The target surface covered by this binder is mostly helical, with an exposed patch of leucine, methionine and isoleucine side chains bordered by polar and charged groups. It belongs to a bacterial UPF0033 domain-containing protein.

Target sequence: MIEKTEQNKIEIDMRGQVCPACLLVAMDHMNKNRAPLQSGAARLCIKTDNREATNTIPITARNMGYSSKVEKKDNFYEICVGIIPPTGSHK

Starting minibinder, 74 residues: SDEEMEAIIEEIKRRLEKYGEEADDIVALLDVLKEMKSPEERVEIVRYMIREVERKGLDDEILRLLERLVRVVQ

A model of the two together, with the target as the first chain:
């Protein structure tokens, strides 16, 4: 029918972590929260300063049936996983 | 070798097909190995997959292939 409500945001701060910890923790959360992530009720957002995670997490997310979006902030990357609509998707 | 690594990965993926969604995290990690350059990180990822396959109770042949993969990615 209709999607409407704002997604719950699950935030995880992984700044300062070494490889491959960001990926494995992200994977664990994608598994534990599969139902809300797949339905679009929630999205998982990870903060990392690890550039490799911006490649590996989207790969794993896509294979597990999620969308992902990577955003570069001033001092870190934010990687969001779930059912992520494209920016500007409206009218 | 890279060819041997790829061949083992594809055989594991083929055997994982029957598990569907239960194994999609393992399939995802197999794809990530291609993007990783550090042998130490590759080994950590493959050992994680071994633990997950054991925990999920998946087919023993998959475990055998993963144990072989540990040696190939080093």
């Amino acid at each position: 029918m209709i999607e409407k409500t704002e997604q719950n945001k699950i935030e995880i701060d992984m700044r300062g972590q070494v490889c491959p910890a960001c990926l494995l923790v992200a994977m664990d959360h994608m598994n534990k929260n599969r139902a809300p992530l797949q339905s679009g009720a929630a999205r998982l957002c990870i903060k990392t300063d690890n550039r490799e995670a911006t490649n590996t997490i989207p790969i794993t997310a896509r294979n597990m049936g999620y969308s992902s979006k990577v955003e570069k902030k001033d001092n870190f990357y934010e990687i969001c996983v779930g059912i992520i609509p494209p920016t500007g998707s409206h009218k | 070798s890279d060819e041997e690594m790829e061949a083992i990965i594809e055989e594991i993926k083929r055997r994982l097909e029957k598990y569907g969604e239960e194994a999609d995290d393992i399939v995802a990690l197999l794809d990530v190995l291609k993007e990783m350059k550090s042998p130490e990180e590759r080994v950590e990822i493959v050992r994680y997959m071994i633990r997950e396959v054991e925990r999920k109770g998946l087919d023993d042949e998959i475990l055998r292939l993963l144990e072989r993969l540990v040696r190939v990615v080093q």

The structures and binding effects described here are computed, so they are plausible estimates rather than measurements.

The binder's second helix lies across the target's L23, M27, T56, I59, T60 and M64, and makes polar contacts with N31, R34, Q38 and N63. Its third helix meets the target's C19, P20 and L24. Each candidate mutates the reference, meaning the best design so far, and is compared with it.

The first candidate combines D24N and E44G, and predicted binding is much weaker. In the reference, binder D24 forms a salt bridge with target R34, and binder E44 rests against target P20. Asparagine removes the charge, while glycine removes a side chain and tends to loosen helices. The candidate has no reliable placement on the target, and either mutation could be responsible.

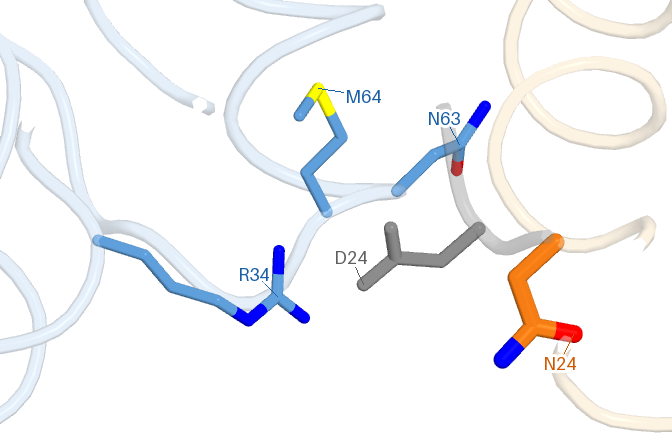
D24N near target R34, N63 and M64, with the old side chain gray, the new one orange and target residues blue. Throughout, dashed lines are the polar contacts of just the one model drawn; the text follows the consensus of the predictions, so the two can differ.

With L29F, predicted affinity is lower. The binder's leucine fits against target L23 and M27, whereas phenylalanine leaves L23 and reaches T60 and M64. Binder I45 and Y48 gain contacts, but D24 and D25 lose target M64, and A28 loses T60. The larger ring seems to displace its neighbors.

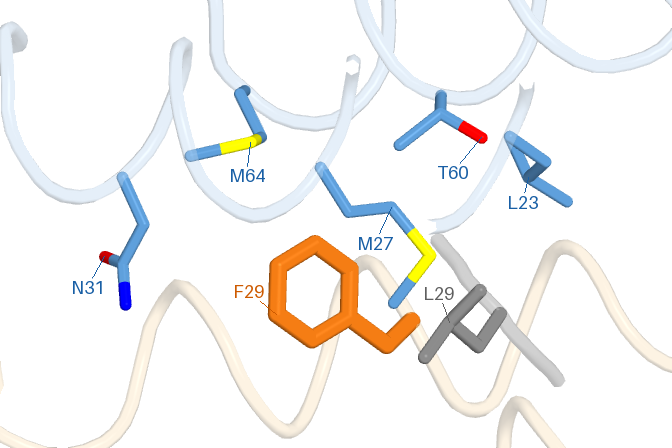
L29F among target L23, M27, N31, T60 and M64.

V27I leaves predicted affinity about the same. This second-helix valine only grazes target N63, and isoleucine makes no lasting contact, so the reference stays.

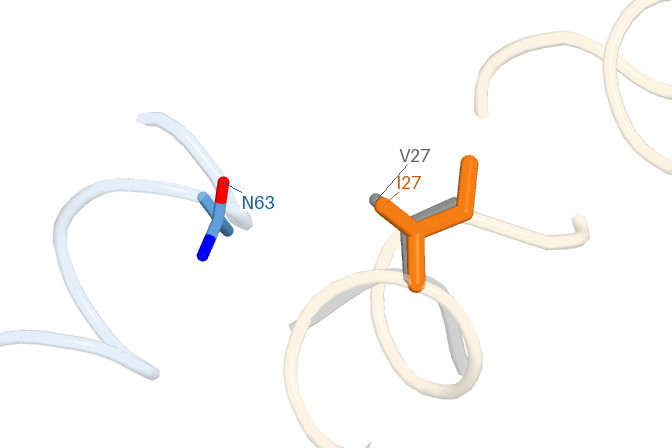
V27I beside target N63.

E52L, in the binder's third helix, is favored by the calculation and becomes the reference. The glutamate has no stable partner on the target, and leucine just brushes target N31. Nearby, binder Y48 gains contact with target M27, so the benefit may be indirect, through better seating of this helix.

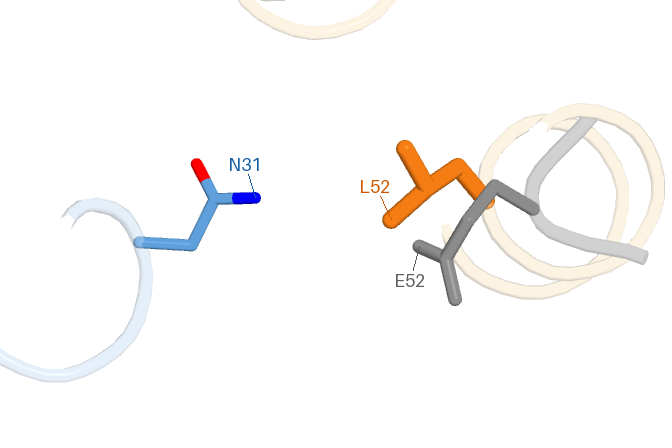
E52L beside target N31.

Pairing D25H with E44F makes predicted binding much weaker. Binder D25 normally hydrogen-bonds to target N31 and lies against M64, while binder E44 meets target P20. Both become bulkier rings without the negative charge. No dependable complex emerges, and their effects cannot be separated.

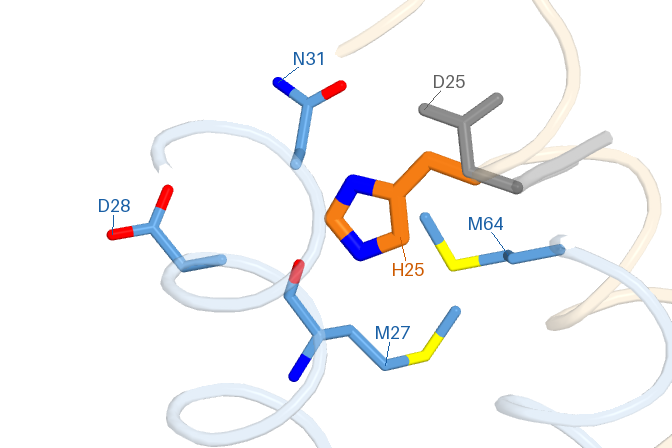
D25H among target M27, D28, N31 and M64.

The calculation is essentially indifferent to R14A. Neither arginine nor alanine at this first-helix position holds a contact with the target, and the reference is unchanged.

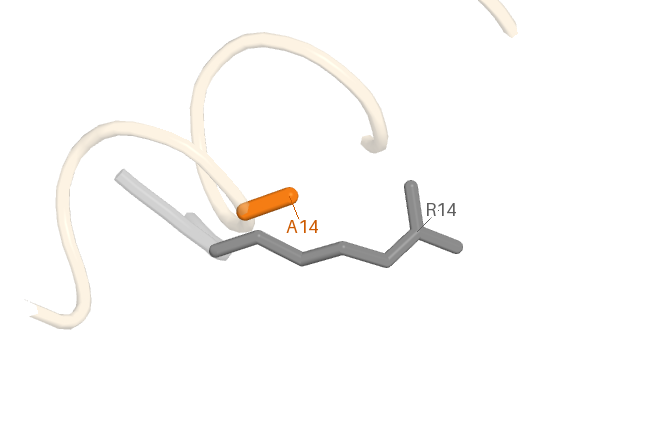
R14A, with no target residue close enough to draw.

For E21A with Y48W, predicted affinity is lower. Binder E21 only skims target R34 and Q38, and alanine still skims R34. Binder Y48 lies against target L24 and M27 and hydrogen-bonds to D28, but tryptophan keeps only L24. Losing the tyrosine's contacts is the likelier cause, although neither mutation is tested alone.

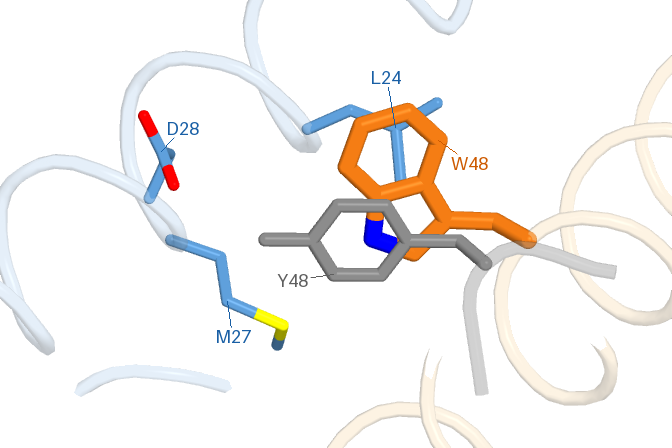
Y48W beside target L24, M27 and D28.

The combination of D24Y, I45A and L52I is strongly disfavored by the calculation. In this reference, the three binder residues meet target M64, P20 and, lightly, N31, respectively. The mutations enlarge the first, shorten the second and move the branch point of the third. The resulting pose is too uncertain to show which matters.

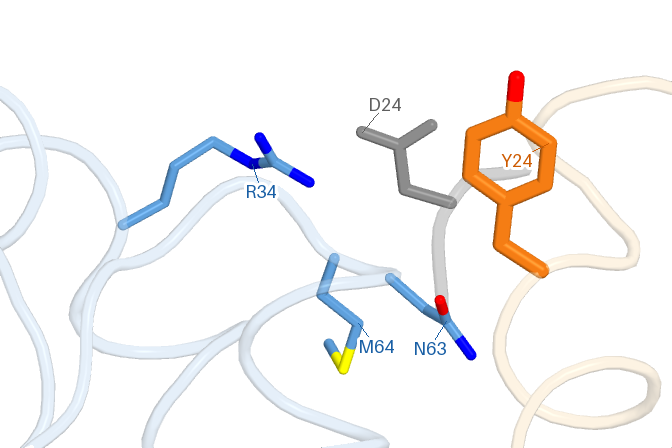
D24Y near target R34, N63 and M64.

R14A returns together with M36I, and predicted binding is stronger. The binder's loop methionine only grazes target C19, E52 and T56, whereas isoleucine settles against the target's E52. Since R14A alone made little difference, the gain probably comes from the compact, branched isoleucine. Both mutations are carried forward.

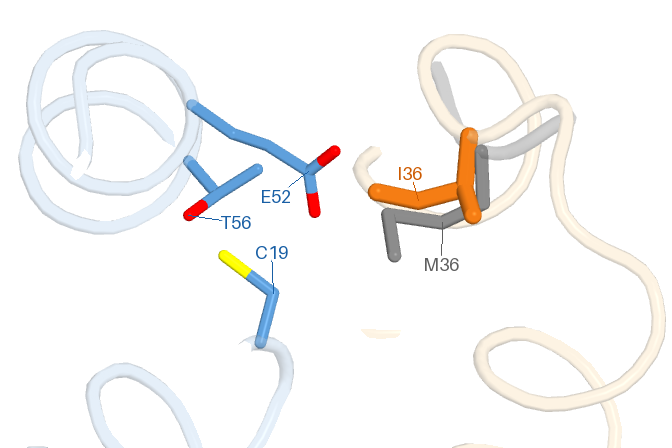
M36I near target C19, E52 and T56.

With E4K, K13R and V27I, predicted affinity is higher, and all three enter the reference. None of these positions steadily touches the target, before or after. Binder V32 and I45 gain contact with target L23, which suggests a small shift in packing, but the contacts do not reveal which mutation helps.

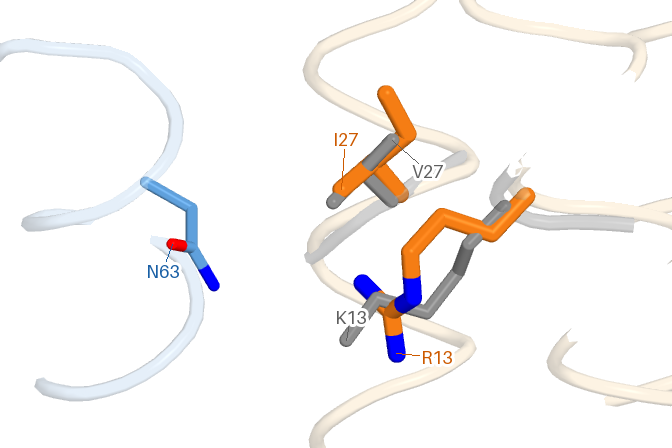
V27I and K13R, shown with target N63.

D24Y on its own gives weaker predicted binding. Tyrosine keeps the aspartate's contact with target M64 but loses its salt bridge to R34. The added bulk apparently cannot make up for the missing charge pair.

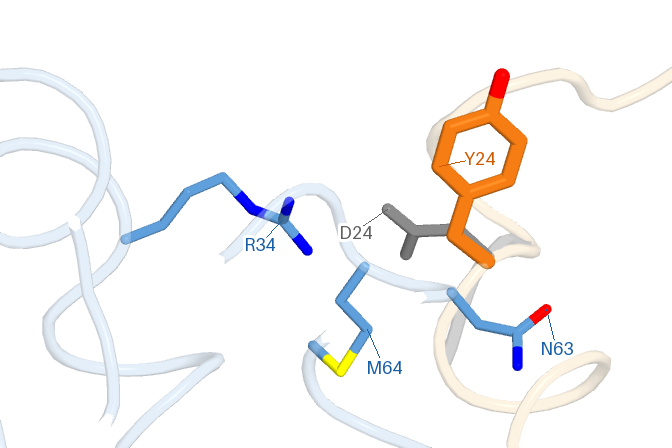
D24Y alongside target R34, N63 and M64.

Next come D25N, E44T and Y48W, for which predicted affinity is far lower. They neutralize the partner of target N31, shorten the side chain on target P20, and remove the tyrosine that now hydrogen-bonds to both the side chain and backbone of target D28. The binder finds no trustworthy pose, so the loss belongs to the set.

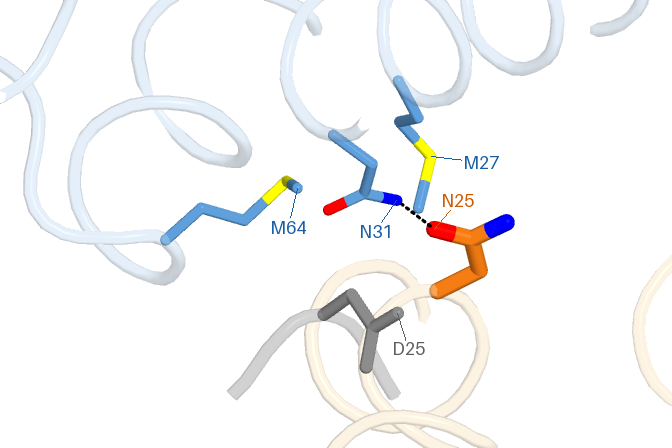
D25N among target M27, N31 and M64.

The calculation strongly disfavors D24Q with D25Y and R55Y. Binder R55 has no regular contact to lose, but the aspartates engage target R34, N31 and M64. Replacing both is a plausible cause, though without a credible complex this remains an inference.

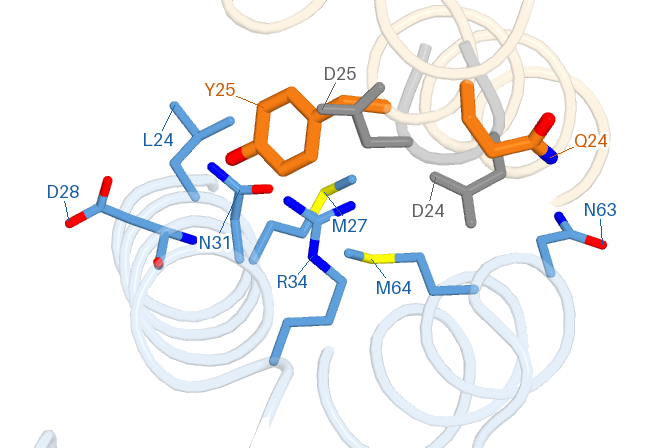
D25Y and D24Q near target M27, N31, R34 and M64.

Predicted binding is much weaker with D24A, V32Q and Y48F. Alanine loses the salt bridge to target R34. Polar glutamine only skims target L23, T56 and I59, where valine sat snugly. Phenylalanine, lacking the hydroxyl, loses target D28 and M27 and keeps only L24. Binder L29, D31 and E35 also lose contacts, suggesting a general loosening that cannot be assigned to one mutation.

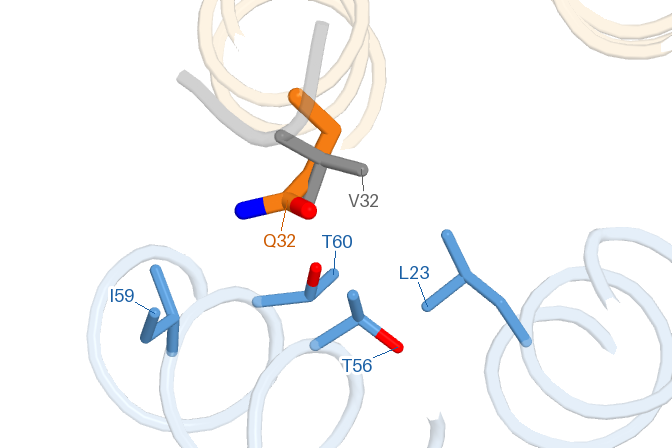
V32Q among target L23, T56, I59 and T60.

L29D alone sharply lowers predicted affinity, and no convincing pose remains. It puts a carboxylate where leucine covered target L23 and M27, and burying a charge there is probably costly. Together with L29F, this suggests that the position needs both nonpolar character and moderate size.

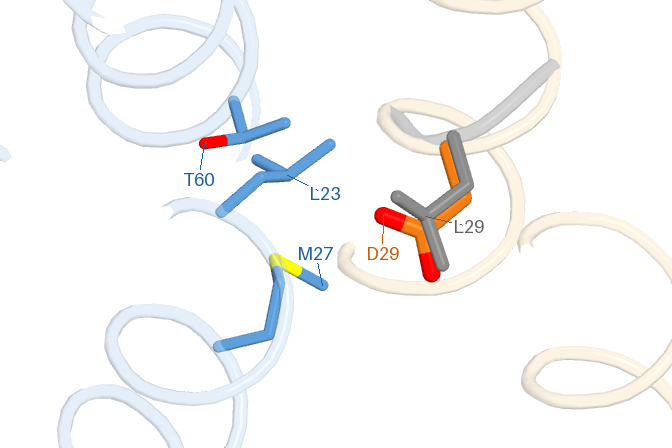
L29D laid onto the reference's pose, with target L23, M27 and T60.

A28L with I36R is heavily disfavored by the calculation. Binder A28 sits close against target T60 and N63, where leucine may not fit. Arginine could in principle pair with the target's E52, but it replaces the isoleucine resting there. The pose is unresolved, so neither explanation can be checked.

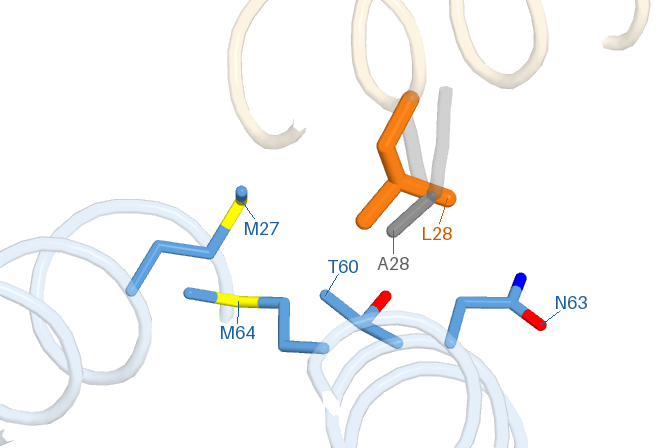
A28L among target M27, T60, N63 and M64.

The best design overall carries E4K, K13R, R14A, V27I, M36I and E52L. Its interface is modelled with confidence, and its predicted binding is much stronger than that of the starting design.

Final sequence: SDEKMEAIIEEIRARLEKYGEEADDIIALLDVLKEIKSPEERVEIVRYMIRLVERKGLDDEILRLLERLVRVVQ

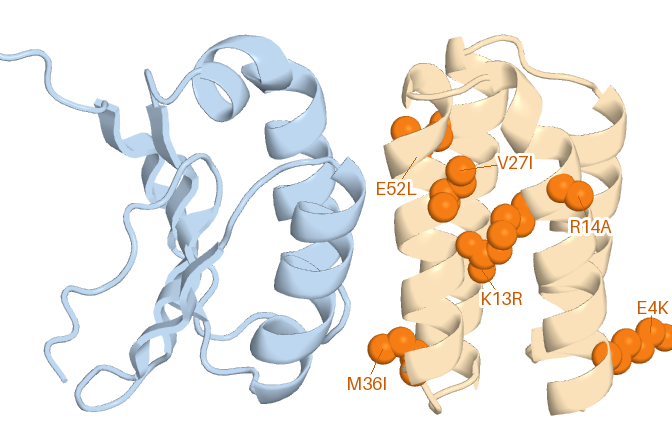
The final complex, with the target pale blue, the binder pale orange and side chains that differ from the start as orange spheres.

For this target, the predictions favor a nonpolar center of modest side chains: binder L29 on target L23 and M27, V32 on L23, T56 and I59, and I45 on P20 and L23. Around it they favor polar partners: binder D24 for target R34, D25 for N31, and Y48 for D28, with its ring on L24 and M27. At the margins, they prefer leucine to glutamate at binder position 52, and probably isoleucine to methionine at 36. The best design also keeps a small A28 against target T60 and N63, D31 bonded to N63, and E44 on P20.

The clearest things to avoid are a charge or an aromatic ring at binder position 29, and trading the charge of D24 for bulk. Replacing binder D25, A28, V32, E44, I45 or Y48 is also disfavored in every case tried, but only in company with other mutations, so their individual requirements are less certain.